Interviewer: What surface of the target, a HAD domain-containing protein from Delftia, does this nanobody cover?

Designer: A patch of short helical stretches and neighbouring loops, mixing acidic and hydrophobic side chains with exposed backbone. Every structure here, like every gain, loss or neutral effect, is a computational estimate rather than a measurement.

Interviewer: The target sequence is: MQAVATPPRGLLLLDIDDVLCLSNPFSVYHARGALSRPNDETKDEPKDIWKKLFHAEAVAALQELMAECRPLVVLTSSWLEIMDRQHFVEVFRRTGLGAVAEALHPYWDAPAGLGVSRQVAIARWLEAHHRGEPLLILDDLRSGESLVESEWDAAGHQILCAVDQGFHHGLLPPAIRALRTPYVRPAYW

The starting nanobody, our first baseline, is: QVQLQESGGGSVQAGGSLTLSCAASGYTDGIIAMGWFRQAPGKENEGVAAIYIFRRYTTYADSVKGRFTISRDNAKDTVYLRMNSLKPEDTAIYYCASKVRFYSSGYVFDYWGQGTQVTVSS

Predicted starting complex, target first:
């Protein structure tokens, strides 16, 4: 009887705005405020901010994706401009995404840096650290505008969520497929 | 509103060093990032280095990695660019810039200084 090869653990390159956080009414600023003054009852943030920050269906769908595929997670969000790793760990734990917090890659962030596009930031991260693992880029049509018609999209390794909808259960089948399918960078780079 | 004042430019021979300073004033509590951009004659503006203040993250253009260092003095709202091993191709007007607006898709620096000339002769 032949042993079946286990696919390598995949990489989830995860955006937050318009994937998890629809910014209506709460945004990155409310999350950062709540983390800075956790016991200040005069803050504008409601005490249940962590239940309201992320869209409930997006959280549930991402919980399912994490349970099914167990990818390592790399953050690509503009939230990287004002939050560090510990802030993200706390946000994910408080919003029911503890599995994401526990799965952060050792090279956990892909920031834009000098104002480069999302596509360039992702390409630099992958050039440095991707070694042929299955791959899903989970982003949106607004912050991920530079990803429209990308090489990853053409290869079935990218999902761009609709603005104001975010991630949802309908996107799970293609997300799971991407995280189970190895991606090989083109040889002619 | 944020006002930015560069200083420290000048002329130096190749292999030399310069340190640029950028002092921020006005509403500085909202600054997310400060950085340096440069424009050589006949070329487009390019990013040189940036520091993200809340995140404590620095980044550099490939052409200056290992030679330039960006740093910040929190007490003075001042950012420095230490430039070592300067080359003639580093000759440009250097602009300090700050980012105060968070854009979910944006990478735009909002406020700019007047620029300071750096000239590197062979």
């Amino acid at each position: 009887m032949q042993a079946v090869a286990t696919p390598p653990r995949g990489l989830l390159l995860l955006d937050i705005d318009d994937v998890l956080c629809l910014s209506n009414p709460f945004s990155v600023y409310h999350a950062r405020g709540a983390l800075s003054r956790p016991n200040d009852e005069t803050k504008d943030e409601p005490k249940d901010i962590w239940k309201k920050l992320f869209h409930a269906e997006a959280v549930a769908a991402l919980q399912e994706l994490m349970a099914e595929c167990r990818p390592l997670v790399v953050l690509t969000s503009s939230w990287l401009e004002i939050m560090d790793r510990q802030h993200f760990v706390e946000v994910f734990r408080r919003t029911g995404l503890g599995a994401v917090a526990e799965a952060l890659h050792p090279y956990w962030d892909a920031p834009a840096g000098l104002g480069v596009s999302r596509q360039v930031a992702i390409a630099r991260w992958l050039e440095a650290h991707h070694r042929g693992e299955p791959l899903l880029i989970l982003d949106d049509l607004r912050s991920g505008e530079s990803l429209v018609e990308s090489e990853w999209d053409a290869a079935g390794h990218q999902i761009l969520c609709a603005v104001d909808q975010g991630f949802h259960h309908g996107l799970l089948p293609p997300a799971i497929r991407a995280l189970r399918t190895p991606y090989v960078r083109p040889a002619y780079w | 509103q944020v006002q930015l004042q560069e200083s420290g430019g000048g002329s130096v021979q190749a292999g030399g060093s310069l340190t640029l300073s950028c002092a921020a004033s006005g509403y500085t509590d909202g600054i997310i990032a400060m950085g340096w951009f440069r424009q050589a004659p006949g070329k487009e503006n390019e990013g040189v280095a940036a520091i993200y203040i809340f995140r404590r993250y620095t980044t550099y253009a490939d052409s200056v990695k290992g030679r330039f260092t960006i740093s910040r003095d929190n007490a003075k709202d001042t950012v420095y660019l230490r430039m070592n091993s300067l080359k003639p191709e580093d000759t440009a007007i250097y602009y300090c810039a700050s980012k105060v607006r968070f854009y979910s898709s944006g990478y735009v620096f909002d406020y700019w200084g007047q620029g300071t000339q750096v000239t590197v002769s062979s």

Numbering runs sequentially along each chain, without an antibody scheme, and all substitutions are in the binder. In CDR2, Tyr57 rests against the target's Pro111. Is p.Tyr57Lys predicted to give a stronger binder, a weaker one or no change?

Designer: A weaker one. Lysine only brushes the target's Asp109 and Pro111, and the binder's Arg55 loses contact with target Trp108. A flat ring probably suits the proline better than a flexible, charged chain.

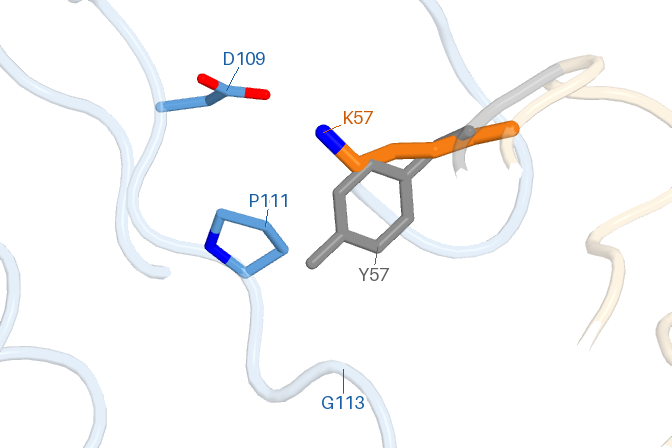
The site of p.Tyr57Lys near Asp109, Pro111 and Gly113, with the old side chain gray, the new one orange and target residues blue. Dashes in these pictures mark polar contacts in a single prediction; the text follows the consensus of the predictions, so the two can differ.

Interviewer: Tyr107, in CDR3, lies against the target's Ala112 and Gly115. Is p.Tyr107Met tolerated without loss of predicted affinity?

Designer: Yes, with predicted affinity about unchanged. Methionine merely grazes the target's Glu81, Gly113 and Gly115, so the ring's contacts appear dispensable. We keep the baseline.

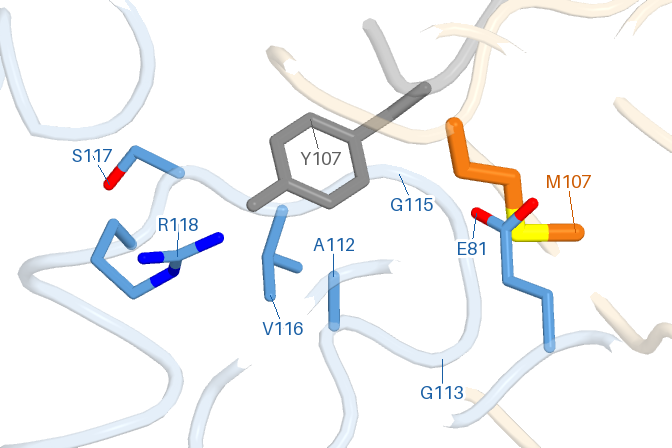
The site of p.Tyr107Met, with target Glu81, Ala112, Gly113 and Gly115.

Interviewer: Arg55, in CDR2, touches the target's Leu80, Asp84 and Trp108, hydrogen-bonds to the Leu80 backbone and forms a salt bridge with Asp109. After p.Arg55Lys, is binding expected to be more or less avid?

Designer: Far less avid in the prediction, with no reliable binding arrangement. Lysine keeps the charge, but arginine's broad guanidinium group is probably better at engaging several partners at once.

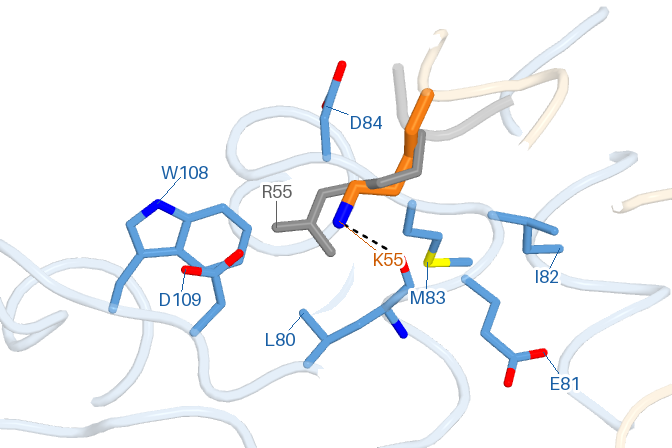
The site of p.Arg55Lys, with target Leu80, Asp84, Trp108 and Asp109.

Interviewer: Thr59, also in CDR2, sits against the target's Gly113 and Leu114. Does p.Thr59Arg strengthen the modelled hold?

Designer: No, modelled binding weakens. Arginine reaches the target's Pro111 and Leu114, but the binder loses Tyr52's hydrogen bond to Gly113 and Ile32's contact with Glu81. The longer chain may disturb how this loop seats.

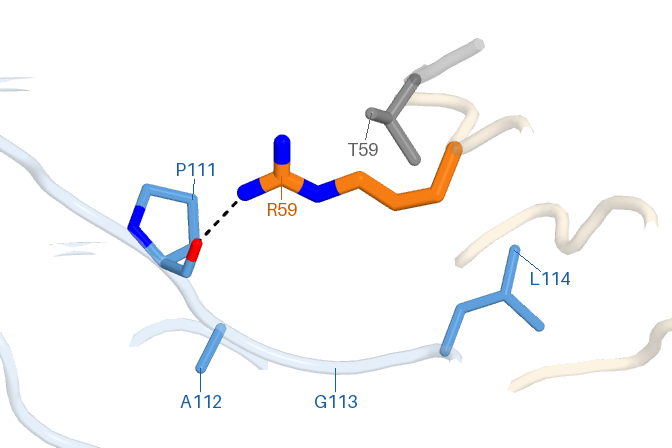
The site of p.Thr59Arg beside target residues Pro111 to Leu114.

Interviewer: Besides that bond to the Gly113 backbone, CDR2's Tyr52 leans on the target's Glu81 and Gly113. Which prediction fits p.Tyr52Glu: stronger, weaker or unchanged?

Designer: Much weaker, and no convincing complex emerges. A negative charge beside the target's Glu81 would plausibly be repelled.

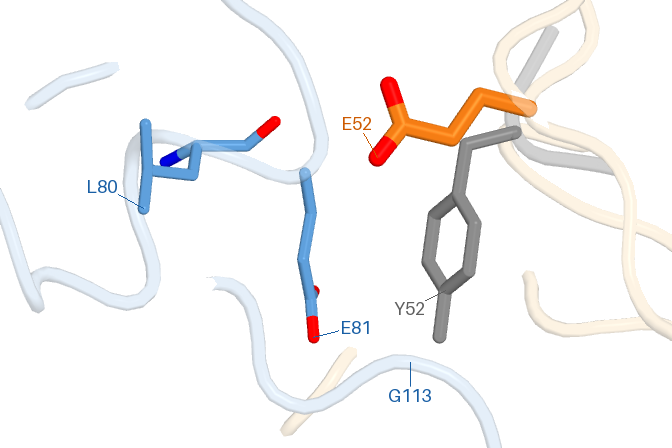
The p.Tyr52Glu mutant laid onto the baseline pose, with target Leu80, Glu81 and Gly113.

Interviewer: Now combine p.Tyr52His with p.Ser104His and p.Ser105Asp in CDR3. Ser104 touches the target's Asp17 and hydrogen-bonds through its backbone to Ser78, while Ser105 meets Arg142 and Ser143. Are these tolerated in the model?

Designer: No, predicted affinity falls sharply, and the binder has no dependable placement. With three substitutions and no trustworthy contacts, the cause stays open.

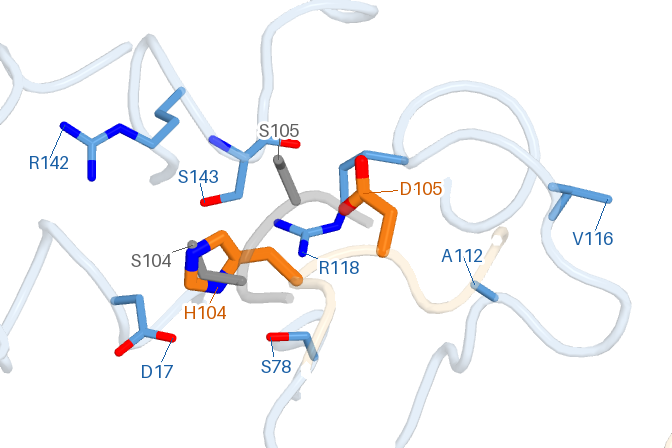
The sites of p.Ser104His and p.Ser105Asp laid onto the baseline pose, with target Asp17, Ser78, Arg142 and Ser143.

Interviewer: Take p.Phe54Val, p.Ser105Arg and p.Tyr107Ser. Phe54, in CDR2, contacts the target's Ile82, while the other two meet Arg142 and Ser143, and Ala112 and Gly115, respectively. More or less avid, as computed?

Designer: Apparently neither; computed binding looks unchanged. Valine still reaches Ile82, and serine makes only faint contact. Arginine gains a salt bridge to target Asp18 and a backbone hydrogen bond to Ser78, but sits near the like-charged Arg142. Gains and costs may cancel.

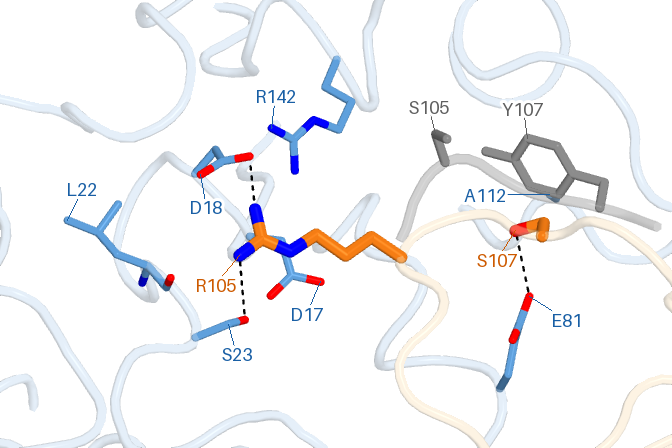
The sites of p.Tyr107Ser and p.Ser105Arg, with target Asp18, Glu81, Ala112 and Arg142.

Interviewer: In CDR3, Phe102 contacts the target's Val28, Tyr29, Ser78 and Trp79, with a backbone hydrogen bond to Tyr29, and Tyr103 skims Ser78. Do p.Phe102Val and p.Tyr103Ala, together with p.Arg55Lys at the Asp109 salt bridge, strengthen predicted binding?

Designer: No, it is predicted to weaken. Lysine here keeps the salt bridge and the Leu80 hydrogen bond, but not the Trp108 contact. Valine trades target Trp79 for Ile82, alanine still skims Ser78, and the binder's Ser104 loses its contacts. Lysine may contribute to the loss, though the contacts don't explain why it fares worse alone.

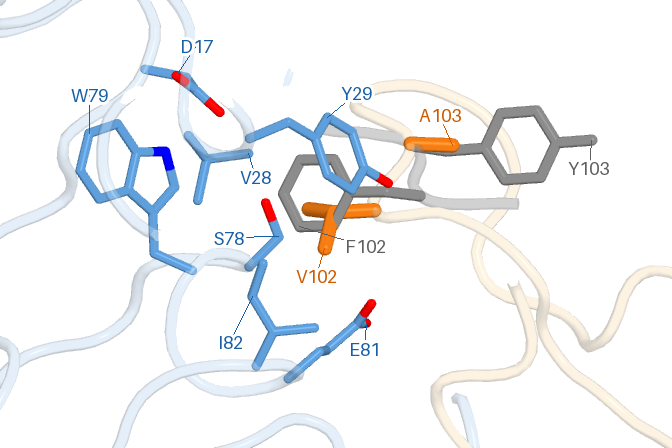
The sites of p.Phe102Val and p.Tyr103Ala, with target Val28, Tyr29, Ser78, Trp79 and Ile82.

Interviewer: Ile32, in CDR1, touches the target's Glu81 and Ile82, and Lys99, in CDR3, forms a salt bridge with Glu81. Combine p.Ile32Ala and p.Lys99Arg with p.Phe102Ser, at the ring beside target Tyr29. Is the prediction stronger, weaker or unchanged?

Designer: Far weaker, without a credible docked structure. Shrinking two hydrophobic side chains could leave gaps, but no single substitution can be blamed.

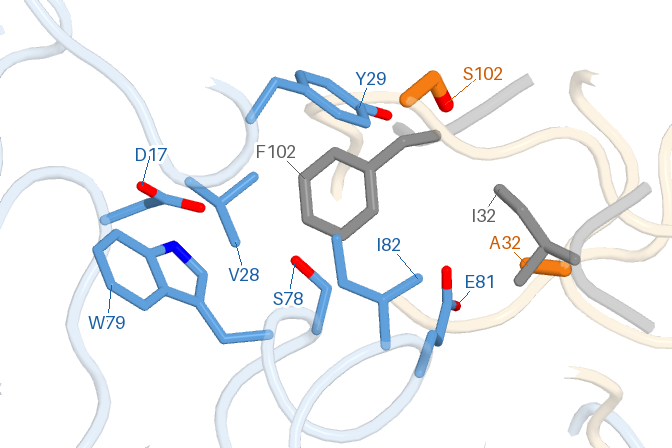
The sites of p.Phe102Ser and p.Ile32Ala, with target Tyr29, Trp79, Glu81 and Ile82.

Interviewer: Back to Ser104, next to the target's Asp17 and Ser78. Does the model tolerate p.Ser104Thr?

Designer: Yes, predicted affinity holds about steady. Threonine has only glancing contact with the target's Asp17, Ser78, Arg142 and Ser143, suggesting that serine's hydrogen bond matters little.

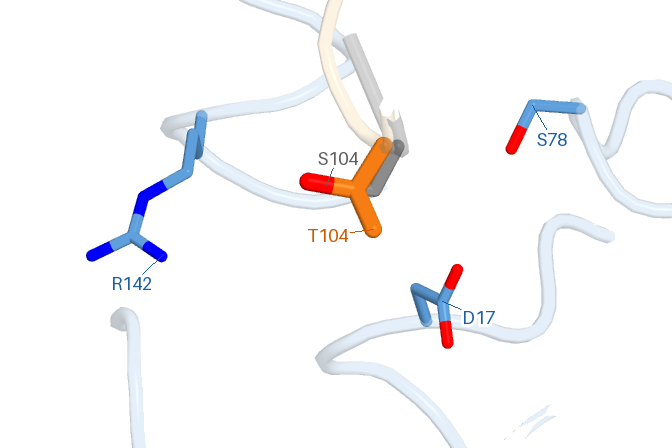
The site of p.Ser104Thr, with target Asp17, Ser78 and Arg142.

Interviewer: Tyr52 still spans the target's Glu81 and Gly113. After p.Tyr52Val, is modelled binding more or less avid?

Designer: Neither, it seems. Valine keeps the Glu81 contact without the hydrogen bond. The binder's Phe37 and Phe54 pick up target Leu114 and Met83, while Thr59 and Tyr107 each lose a contact. Set beside glutamate, this suggests that avoiding negative charge matters more than keeping the ring.

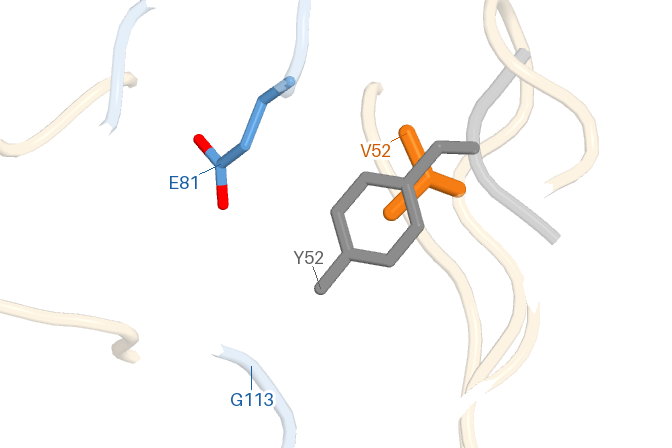
The site of p.Tyr52Val, with target Glu81 and Gly113.

Interviewer: Ser105 lies against the target's Arg142 and Ser143. Does p.Ser105Thr tighten the predicted grip?

Designer: No, predicted binding stays roughly where it was. Threonine keeps the Arg142 contact, while the binder's Ser104 loses its hydrogen bond and Arg55 leaves target Asp84. Those contacts seem to carry little weight.

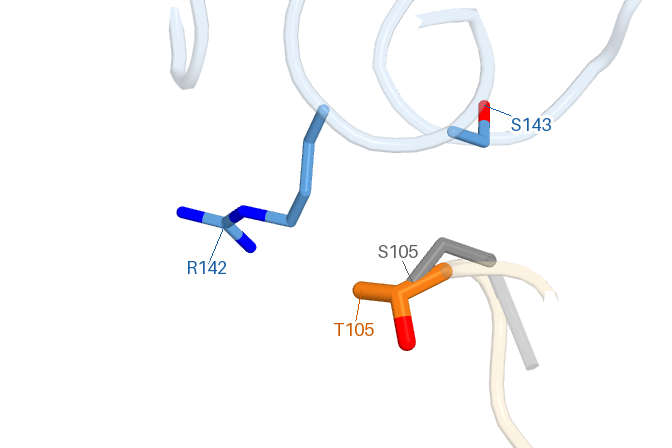
The site of p.Ser105Thr, with target Arg142 and Ser143.

Interviewer: Consider p.Tyr52Lys, p.Ser104Leu and p.Gly106Lys. Tyr52 and, faintly, CDR3's Gly106 touch the target's Glu81, while Ser104 meets Asp17 and Ser78. Is the computed result stronger, weaker or unchanged?

Designer: Much weaker, and the model cannot place the binder reliably. Adding positive charge near Glu81 is apparently not enough, though the three effects can't be separated.

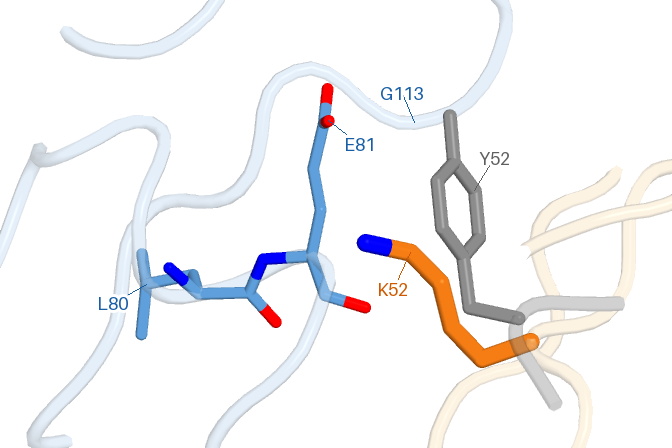
The site of p.Tyr52Lys laid onto the baseline pose, with target Leu80, Glu81 and Gly113.

Interviewer: Lys99 pairs with the target's Glu81. Is p.Lys99Asn tolerated without losing predicted affinity?

Designer: No, the predicted loss is large, with no well-defined complex. Asparagine is shorter and neutral, so the salt bridge is probably an anchor.

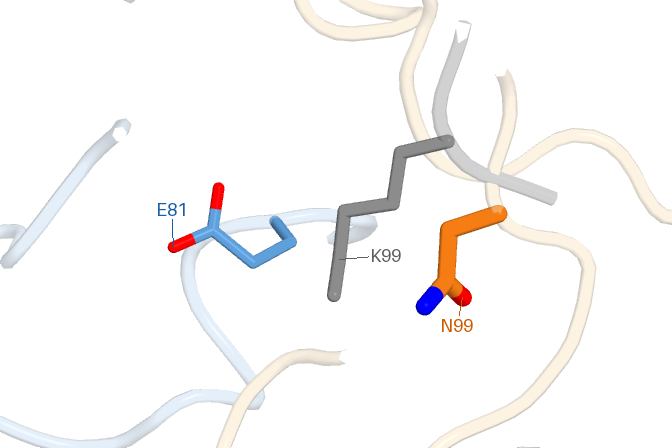
The site of p.Lys99Asn, with target Glu81.

Interviewer: Tyr103 hardly reaches the target's Ser78. After p.Tyr103Arg, should we expect more or less avid binding?

Designer: Neither; the prediction is about level. Arginine is just as marginal there, although the binder's Phe54 gains contact with target Arg32. Position 103 seems peripheral.

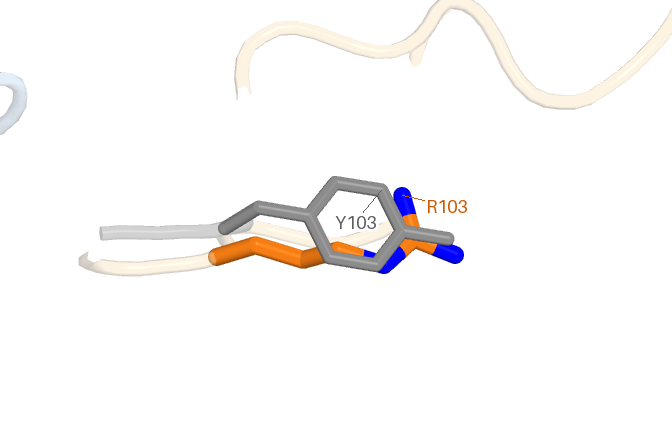
The site of p.Tyr103Arg, with no target residue close enough to draw.

Interviewer: Tyr107 still rests on the target's Ala112 and Gly115. Does p.Tyr107Gly strengthen the computed hold?

Designer: Yes, computed binding strengthens, and this mutant becomes the baseline. Glycine only brushes the target, but the binder's Phe37 gains target Leu114, and Arg55 gains Ile82 and Met83. Meanwhile Tyr57 leaves Pro111, and Phe102 loses Val28 and its hydrogen bond to Tyr29. Since methionine and the serine-containing mutant bring no gain, glycine's backbone freedom, or its lack of any side chain, may let the binder settle differently.

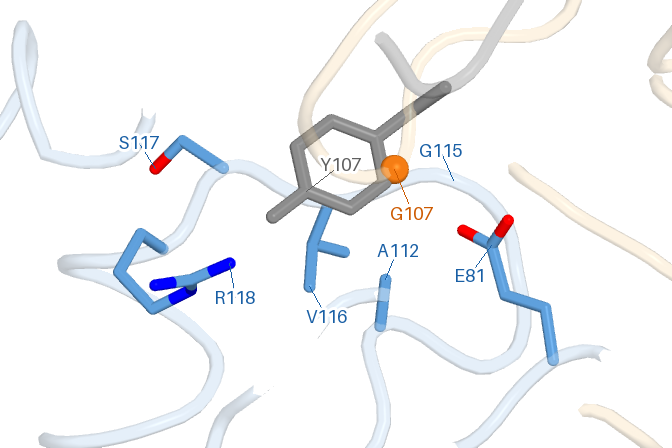
The site of p.Tyr107Gly, with target Glu81, Ala112, Gly115 and Val116.

Interviewer: On that baseline, Lys99 touches and pairs with the target's Glu81, while CDR3's Val100 and Ser104 have no consistent target contact. Are p.Lys99Arg, p.Val100Thr and p.Ser104Lys together predicted stronger, weaker or unchanged?

Designer: Stronger, so all three join the baseline. Arginine keeps the salt bridge, threonine and lysine find no lasting partner, and the binder's Gly107 gains a backbone hydrogen bond to Glu81. That bond may help, but no substitution can claim the credit, and p.Lys99Arg also appears in an earlier, much weaker prediction.

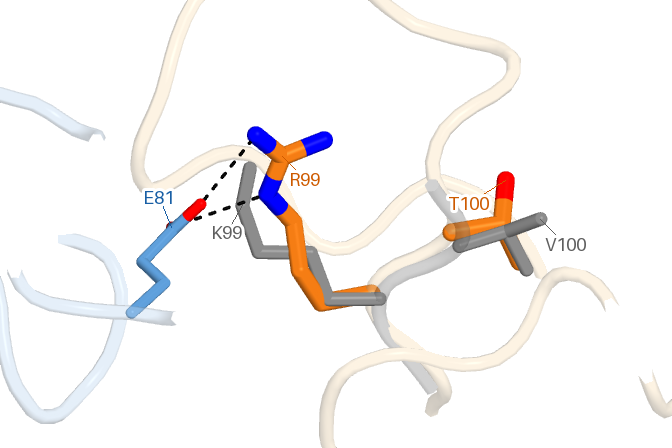
The sites of p.Lys99Arg and p.Val100Thr, with target Glu81.

Interviewer: Gly107 now has that bond, Arg55 holds the target's Leu80, Met83, Asp84, Trp108 and Asp109, and Ala50, at CDR2, grazes Gly113 and Leu114. Does the model tolerate p.Ala50Thr, p.Arg55Lys and p.Gly107Arg together?

Designer: No, predicted affinity drops steeply, and no trustworthy arrangement remains. Lysine at 55 is a suspect, given its result alone, but the other two may contribute.

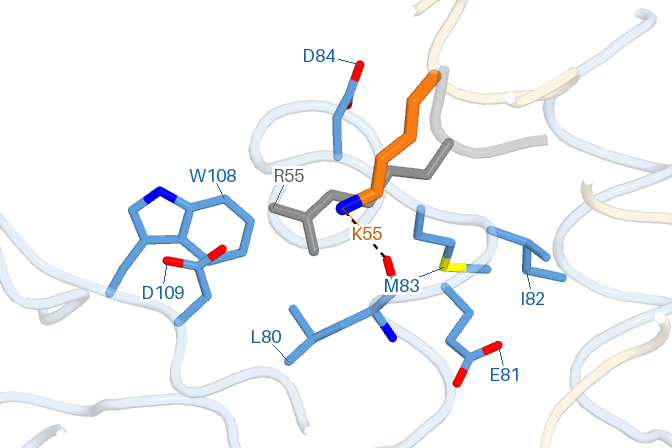
The site of p.Arg55Lys, with target Leu80, Met83, Asp84, Trp108 and Asp109.

Interviewer: Which design comes out best overall?

Designer: The one carrying p.Lys99Arg, p.Val100Thr, p.Ser104Lys and p.Tyr107Gly. It is predicted to bind far better than the start, with moderate confidence in its interface.

Its sequence is: QVQLQESGGGSVQAGGSLTLSCAASGYTDGIIAMGWFRQAPGKENEGVAAIYIFRRYTTYADSVKGRFTISRDNAKDTVYLRMNSLKPEDTAIYYCASRTRFYKSGGVFDYWGQGTQVTVSS

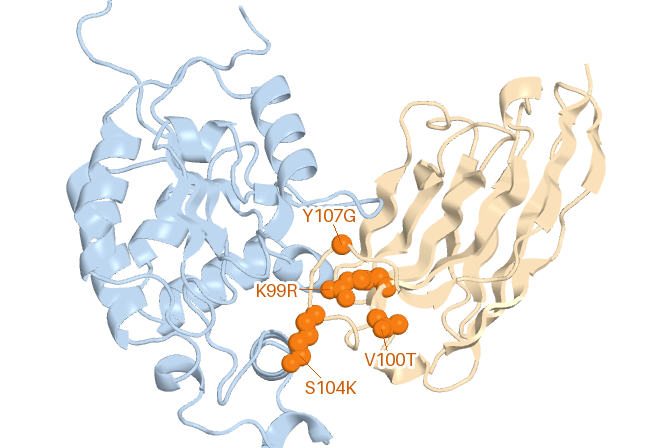
The whole final complex, with the target pale blue, the binder pale orange and side chains that differ from the start as orange spheres.

Interviewer: So what does this target want from a binder?

Designer: The predictions favor a grip centred on the target's Glu81, with a long, positive side chain at binder position 99 and a backbone hydrogen bond from glycine at 107. They favor arginine at 55, linking the target's Leu80 backbone to Asp109, and an uncharged tyrosine or valine at 52. Around these, the binder's Ile32 and Phe54 cover target Ile82, while Phe37 and Thr59 meet Leu114, though not all are tested alone. Positions 103 to 105 look more permissive. The substitutions to avoid, by these predictions, are glutamate at 52, lysine at 55 or 57, arginine at 59, and anything that removes the positive charge at 99.